A two-helix interface with a ribonuclease P protein

One arginine stood out on the target, its positive charge ringed by glutamates from both contacting helices of a 94-residue minibinder. The target was the ribonuclease P protein component of a Parachlamydiaceae bacterium. All structures and binding changes described here are computed predictions, not experimental observations.

Target sequence: MIFSFPKAVRLRSRRDYKRMAKHFSRHEGNFLIIDEKISRLPEIRLGITVTKRFGDAHHRNRLKRIVREAFRLCYADLRKGIDINVRPLVKARLATVLEIQSELKKFFGS

Starting binder: DDEEEQELLELILNAMKRVLSPMIDEYNERLAARMDEIAERGLSPEETERARREVLEEMRGQREQVMQYAEEYERFEEEVERREREAAERRAQQ

Predicted structure:
């Protein structure tokens, strides 16, 4: 079984991110703050917002990779029909892929 | 004077980050080095997993210390964001 992260499950445009900023349900976890909005698509789509305060580009990119990996590994177990934007907290730099998976399933497990 | 306050708060956040970021890097680098040492031993899968668990246990105190400081940083960052929102609301009412 191959778990990939295709473009169809990513929030990609600036318009998509702006829509999230205005109308969302917020979930606050130990490592992540996640904004959720109902989507017209039959999928769950992932956006990741990491502020400059988080760290330099290397640290931000590493965390994005960990979040994408966690999302990919548990995609089948997550509720569909929503867009989520993940805002990692600074302490997420210490988090494992499994810990990130656990939070995603906590909020969106089906 | 909201602008002056925000500049000061950002300076404090940056100072806290200058302490926190090396703490995180040191922990992650030490953990990675210990895991690499285990991988080079040629142990069985069971022995490898046990050795990895022992390293995590040994480093638990360091992880908790870094997590605690990271949590303090996050609480301060949330307060800064709250003050930014309140200042923006005051400007919108003018």
């Amino acid at each position: 079984m191959i778990f990939s992260f295709p473009k169809a499950v990513r929030l990609r445009s600036r318009r998509d991110y702006k829509r999230m900023a205005k109308h969302f349900s917020r979930h606050e976890g130990n490592f992540l703050i996640i904004d959720e909005k109902i989507s017209r698509l039959p999928e769950i789509r992932l956006g990741i917002t990491v502020t400059k305060r988080f760290g330099d580009a290397h640290h931000r990119n590493r965390l994005k990779r960990i979040v994408r990996e966690a999302f990919r590994l548990c995609y089948a177990d997550l509720r569909k029909g929503i867009d989520i934007n993940v805002r990692p907290l600074v302490k997420a730099r210490l988090a494992t892929v499994l810990e990130i998976q656990s939070e995603l399933k906590k909020f969106f497990g089906s | 004077d909201d602008e002056e306050e925000q500049e000061l708060l950002e300076l404090i956040l940056n100072a806290m980050k200058r302490v926190l970021s090396p703490m995180i890097d040191e922990y992650n680098e030490r953990l990675a080095a210990r895991m690499d040492e285990i991988a080079e031993r040629g142990l069985s899968p069971e022995e490898t997993e046990r050795a990895r668990r022992e390293v995590l246990e040994e480093m638990r105190g360091q992880r908790e210390q870094v997590m605690q400081y990271a949590e303090e940083y996050e609480r301060f960052e949330e307060e800064v964001e709250r003050r930014e929102r309140e200042a923006a609301e005051r400007r919108a009412q003018q």

That arginine was Arg53, paired with the binder's Glu10, Glu77 and Glu84. The binder also lay along the target's Leu89, Val90, Lys91, Arg93 and Leu94. Each step mutated the best binder so far, called the reference.

Once Ser21Gln+Val66Ile+Glu74Phe was introduced, the predicted interaction weakened sharply, and no reliable binding arrangement emerged. Ser21 had hydrogen-bonded to the target's Arg93, Val66 had rested on its Leu94, and Glu74 had hydrogen-bonded to the backbone of its Val90 and Lys91. Phenylalanine cannot make those backbone bonds, although any of the mutations could have contributed.

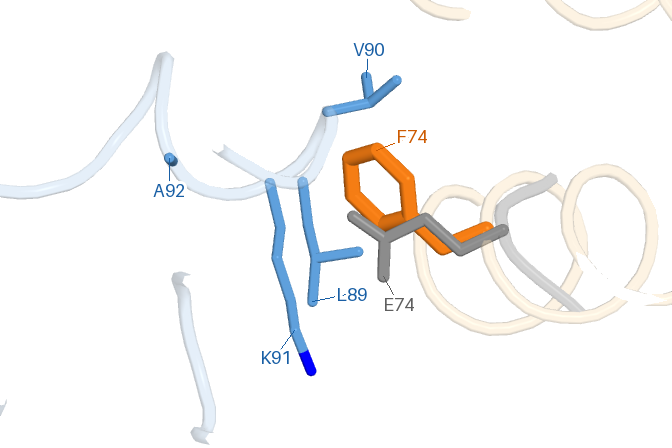
Glu74Phe overlaid on the earlier pose near Leu89, Val90 and Lys91, with the old side chain gray, the new one orange and target residues blue. Here and below, any dashes link polar atoms that lie close in one sampled model; a bond that most other predictions lack is treated as absent in the text.

The Ser21Asn+Glu74Ile variant was predicted to perform on par with the reference, which was retained. Asn21 kept the hydrogen bond to the target's Arg93. Ile74 gave up the backbone bonds but packed against the target's Leu89, Val90 and Lys91, while the binder's Leu20 gained contact with Val90. Nonpolar packing may have offset the lost polar contacts.

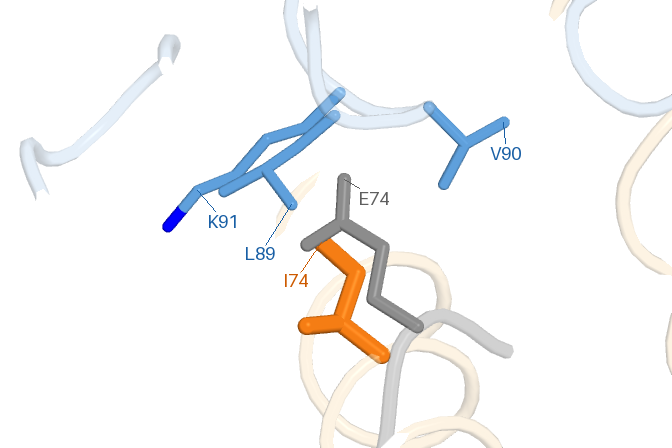
Glu74Ile beside the target's Leu89, Val90 and Lys91.

Val66Ala+Arg83His was predicted to favor complex formation and became the reference. The smaller Ala66 still lay against the target's Leu94, and position 83, in the same helix, had no lasting target contact before or after. The contacts did not explain the gain or assign it to either mutation.

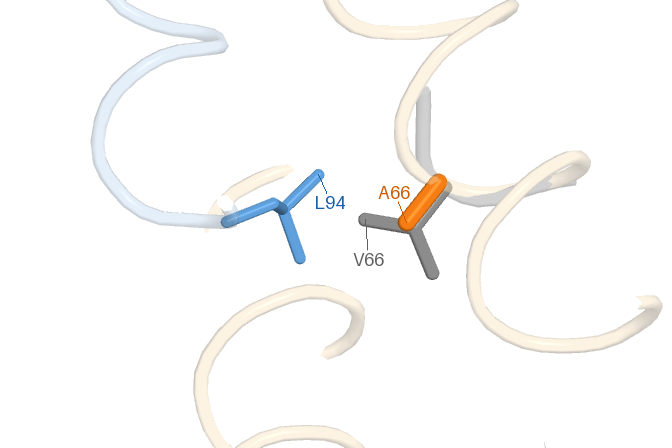
Val66Ala beside the target's Leu94.

With Glu74Lys+Glu77Ala, the modelled interaction weakened greatly, leaving the binder without a dependable placement. Ala77 could not replace the glutamate's salt bridge to the target's Arg53, and Lys74 put a hydrogen-bond donor where an acceptor had met the target's backbone. Both changes also made the binder more positive opposite a basic surface, a plausible source of repulsion.

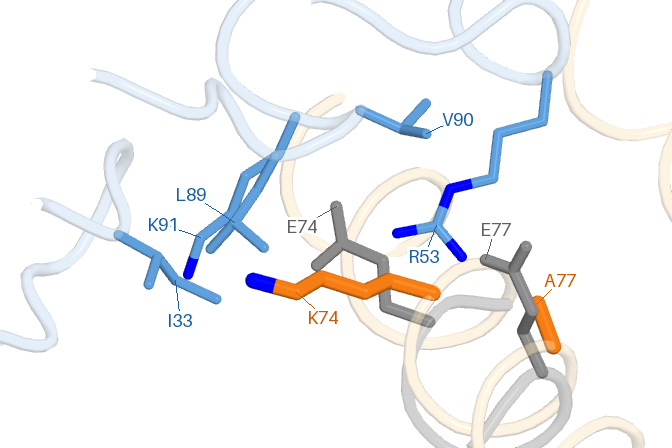
Glu74Lys+Glu77Ala overlaid on the earlier pose near the target's Arg53, Leu89, Val90 and Lys91.

Asn28Met+Met67Leu performed far worse than the reference in the prediction. Asn28, in the first helix, had hydrogen-bonded to the backbone of the target's Arg93, whereas Met28 only grazed that region. Met67, in the second helix, had spanned the target's Phe31, Lys91 and Leu94, but the shorter, branched Leu67 reached only Leu94. Either loss could have mattered.

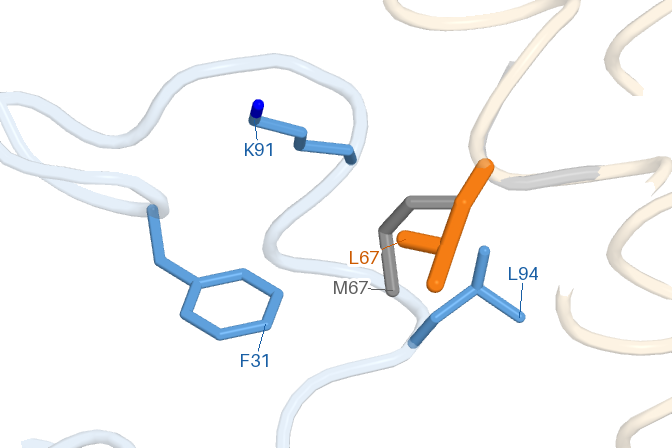
Met67Leu with the target's Phe31, Lys91 and Leu94.

Glu74Asp was predicted to favor complex formation strongly and was carried forward. Aspartate kept the packing against the target's Leu89 and Val90 and the hydrogen bonds to the backbone of Val90 and Lys91. Farther along the helix, the binder's Glu81 gained a salt bridge to the target's Arg87, and Glu84 renewed its pairing with Arg53. A carboxylate on a shorter, less flexible side chain may have seated the helix more favorably for these charges to meet.

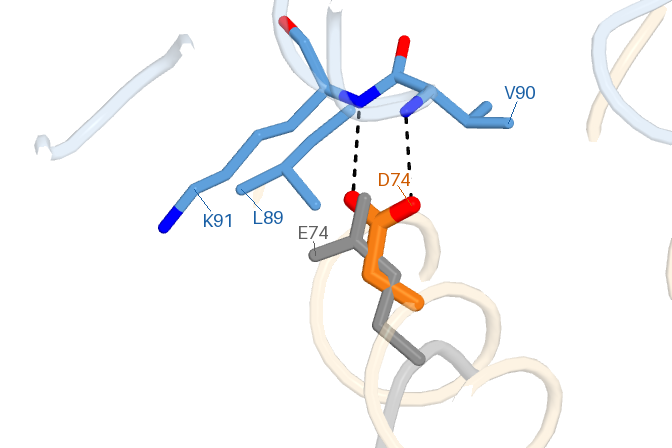
Glu74Asp beside the target's Leu89, Val90 and Lys91.

Once Ala15Glu+Ala66Thr+Asp74Leu was introduced, predicted binding fell steeply and the complex could not be modelled with confidence. Position 15 had made no regular contact, and Thr66 put a hydroxyl where alanine had met the target's Leu94. Leu74 removed the carboxylate that bound the target's backbone, but isoleucine had been tolerated there, so lost polarity alone was an incomplete explanation.

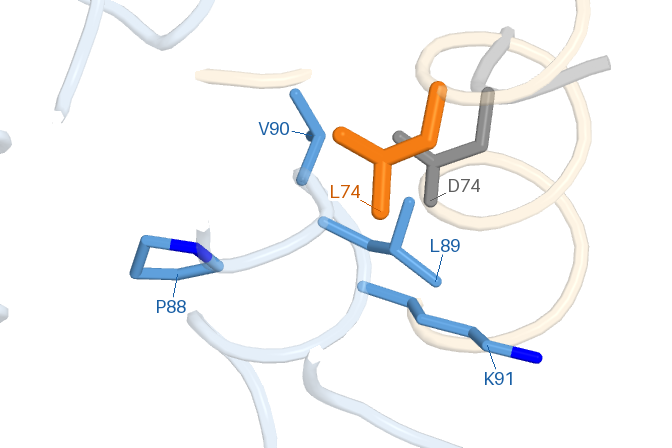
Asp74Leu overlaid on the earlier pose near the target's Leu89, Val90 and Lys91.

The Asn28Asp+Met67Phe variant was computed to perform far worse than the reference. Phe67 preserved the packing against the target's Phe31, Lys91 and Leu94. Asp28, however, lost the hydrogen bond to the Arg93 backbone, and the binder's Ser21 also let go of Arg93. Aspartate lacks asparagine's amide donor, which suggested position 28 as the cause without excluding strain from the phenyl ring.

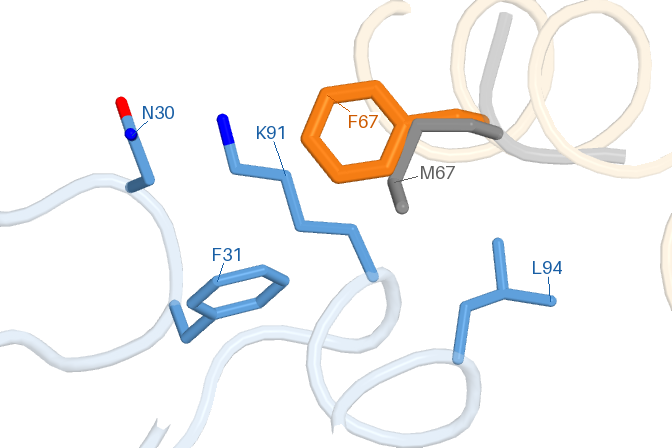
Met67Phe among the target's Asn30, Phe31, Lys91 and Leu94.

Glu5Leu was predicted to leave complex formation essentially unaffected and was not adopted. This position near the start of the first helix engaged the target with neither side chain, which probably explained why exchanging a charge for a hydrocarbon mattered so little.

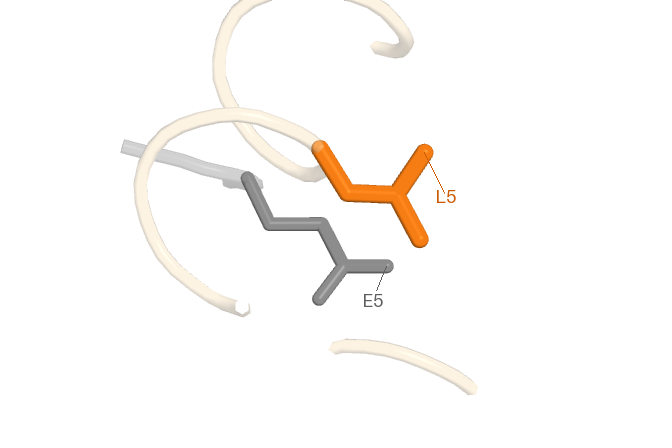
Glu5Leu, with no target residue near enough to be drawn.

After Arg63Glu+Asp74Phe+Glu81Asp, the computed interaction was much weaker, with no credible docking geometry. Arg63 had hydrogen-bonded to the backbone of the target's Leu94 and formed a salt bridge with its Glu99, so the reversal would set acid against acid. Phe74 could not bond to the target's backbone, and the shorter Asp81 may have fallen short of its Arg87. These effects could not be separated.

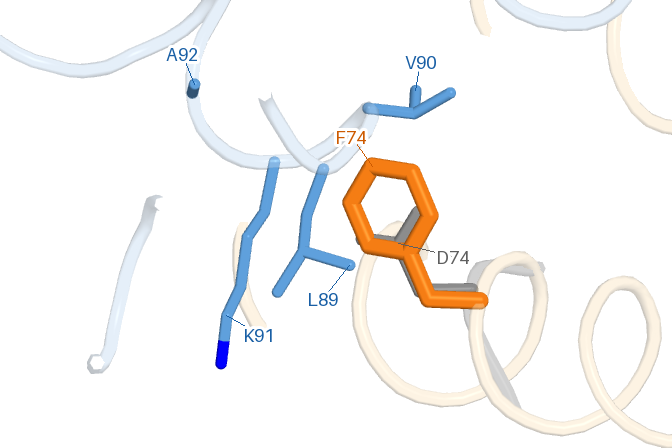
Asp74Phe overlaid on the earlier pose near the target's Leu89, Val90, Lys91 and Ala92.

Arg63Ser+Ala66Val was expected to bind less well than the reference. The short, neutral Ser63 held neither the target's Leu94 backbone nor its Glu99, while Val66 packed against Leu94 as alanine had. The binder's Met67 also slipped from the target's Phe31, and its Lys17 lost a hydrogen bond to the Arg53 backbone, suggesting a wider loosening.

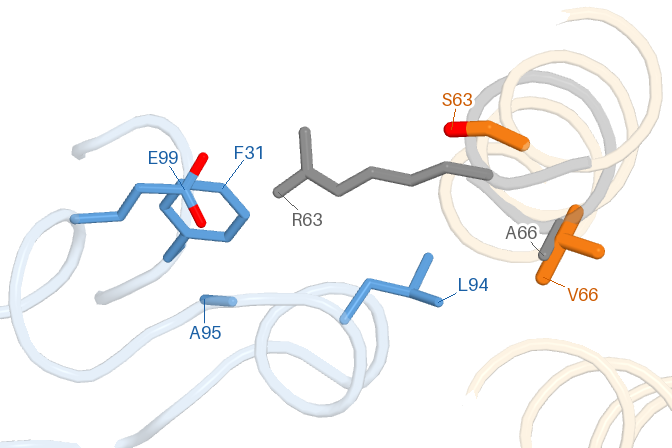
Arg63Ser+Ala66Val with the target's Phe31, Leu94, Ala95 and Glu99.

Glu10Gln+Ala70Phe was predicted to disfavor complex formation strongly, and no trustworthy pose was found. Gln10 removed a charge that had paired with the target's Arg53. Ala70 had sat directly against the target's Lys91, where a phenyl ring may have found too little room.

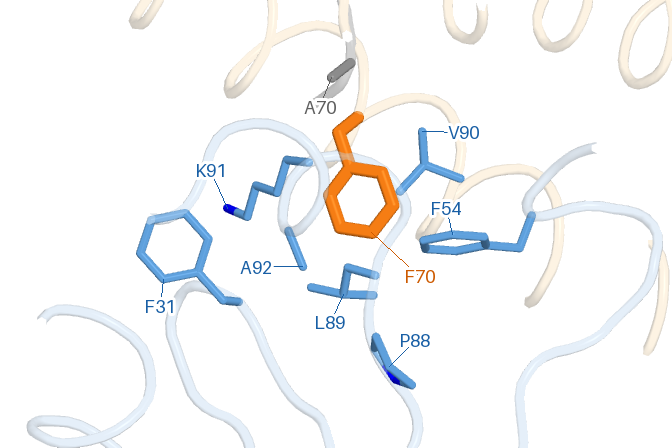
Ala70Phe overlaid on the earlier pose near the target's Phe31, Phe54, Val90 and Lys91.

Once Tyr73Glu+Asp74Met was introduced, the predicted interaction weakened severely and the binder's position became uncertain. Tyr73 had packed against the target's Val90 and hydrogen-bonded to the backbone of its Arg53, a double role that glutamate would struggle to fill. Met74 also gave up the neighboring backbone bonds, so adjacent supports were probably lost together.

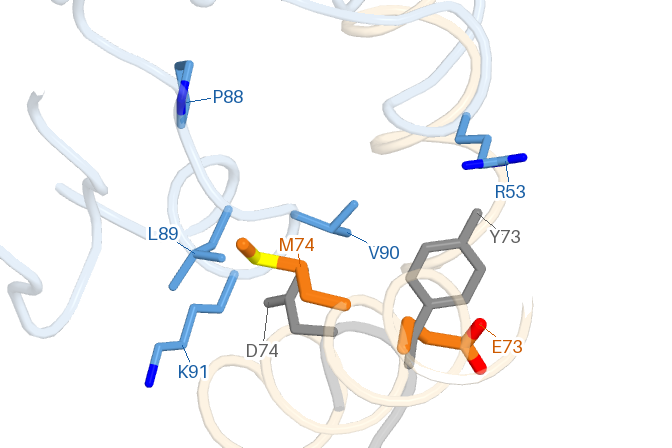
Tyr73Glu+Asp74Met overlaid on the earlier pose near the target's Arg53, Leu89, Val90 and Lys91.

The Glu10Gln+Glu77Leu+Glu84Asp variant performed about as well as the reference in the model and did not replace it. All the new residues still met the target's Arg53: Gln10 through a hydrogen bond, Leu77 through packing and Asp84 through a salt bridge. The binder's Lys17 did lose its bond to that residue's backbone. The tolerance of Gln10 here pointed to Ala70Phe as the likelier culprit in their earlier pairing.

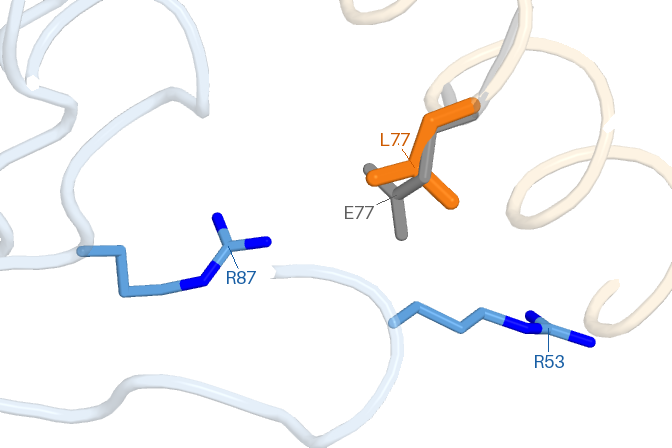
Glu77Leu with the target's Arg53 and Arg87.

Asp74Glu+Glu77Phe was predicted to disfavor complex formation. Phe77 packed against the target's Arg53 without a salt bridge. The longer Glu74 now paired with that arginine and kept its bond to the Val90 backbone, but lost the one to Lys91. The binder's Glu81 parted from the target's Arg87, and its Lys17 from the Arg53 backbone. The result was consistent with aspartate fitting better at position 74, though Phe77 may have shared the cost.

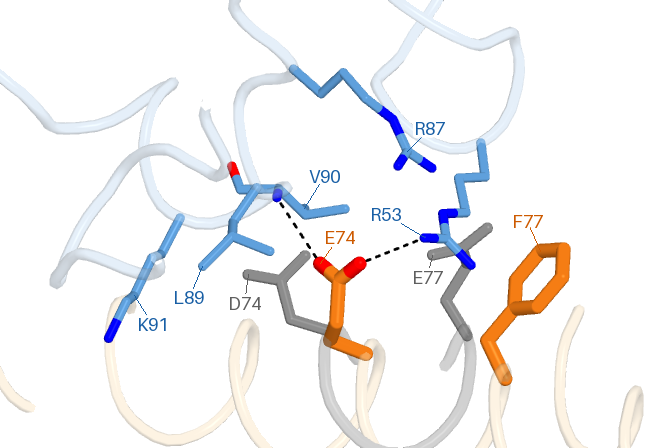
Asp74Glu+Glu77Phe with the target's Arg53, Arg87, Leu89, Val90 and Lys91.

With Arg63Leu+Val80Ala, the modelled interaction weakened drastically and no convincing complex formed. Val80 had only brushed the target's Arg53, whereas Arg63 had held its Leu94 backbone and Glu99. Leucine can make neither polar contact, so the loss of the arginine was the more probable cause.

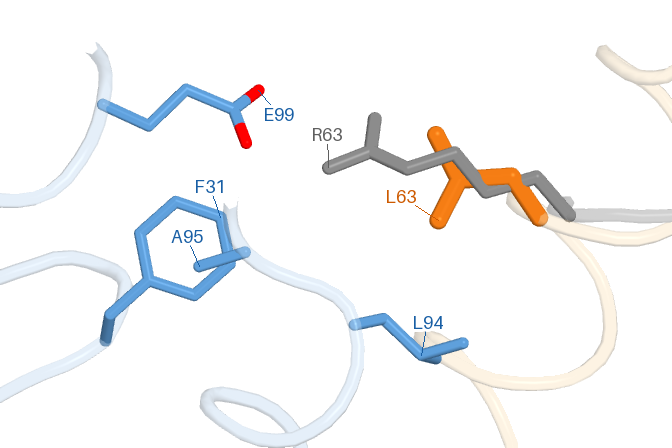
Arg63Leu overlaid on the earlier pose near the target's Phe31, Leu94, Ala95 and Glu99.

Lys17Met+Leu56His+Gln65Glu was predicted to outperform the reference and replaced it. Lys17 had hydrogen-bonded to the backbone of the target's Lys52 and Arg53, while Met17 packed against Val90 instead. His56 made only glancing contact with the target's Thr96, and position 65 remained unengaged. Trading a positive charge beside basic residues for nonpolar packing may have helped, but no variant isolated it.

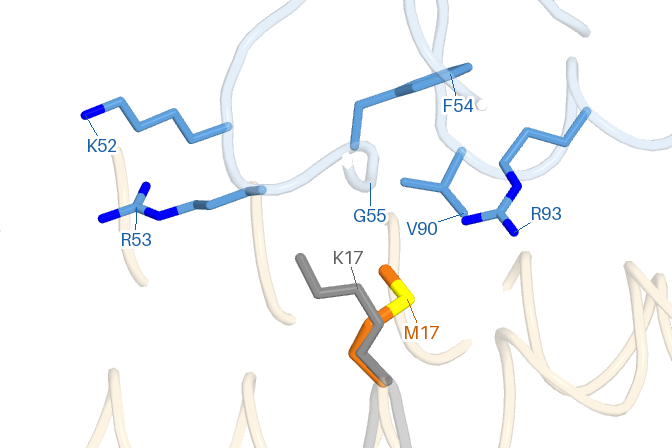
Lys17Met with the target's Lys52, Arg53, Val90 and Arg93.

This variant was the best overall, with a confidently modelled interface and far better predicted binding than the starting design. It carried Lys17Met+Leu56His+Gln65Glu+Val66Ala+Glu74Asp+Arg83His.

Final binder: DDEEEQELLELILNAMMRVLSPMIDEYNERLAARMDEIAERGLSPEETERARREVHEEMRGQREEAMQYAEEYDRFEEEVERHEREAAERRAQQ

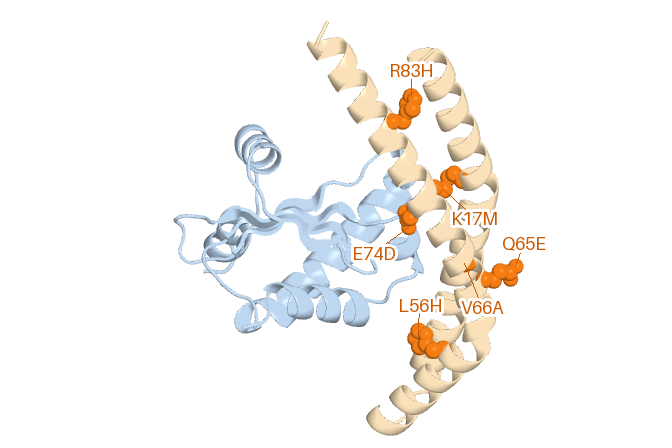
The final complex, with the target pale blue, the binder pale orange and side chains that differ from the start shown as orange spheres.

The predictions favored a binder that gripped the target's backbone with polar side chains and surrounded those bonds with close packing. The clearest preference was for aspartate at binder position 74, facing the target's Val90 and Lys91. The best design also kept Asn28 on the target's Arg93 backbone, Ser21 and Asp25 on that arginine's side chain, and Arg63 between its Leu94 and Glu99. For packing, the favored binder residues were alanine at 66 and 70, methionine at 17 and 67, and tyrosine at 73. Binder acids at 10, 77, 81 and 84 complemented the target's Arg53 and Arg87, though 10 and 77 tolerated suitable neutral replacements.

On the evidence of combined mutations, the predictions argued against replacing the binder's Arg63 or Asn28, adding bulk at 70, shortening Met67 to leucine, or putting an acid at 73. At 74 they disfavored phenylalanine, lysine, leucine and methionine, with isoleucine the only nonpolar residue seen to be tolerated.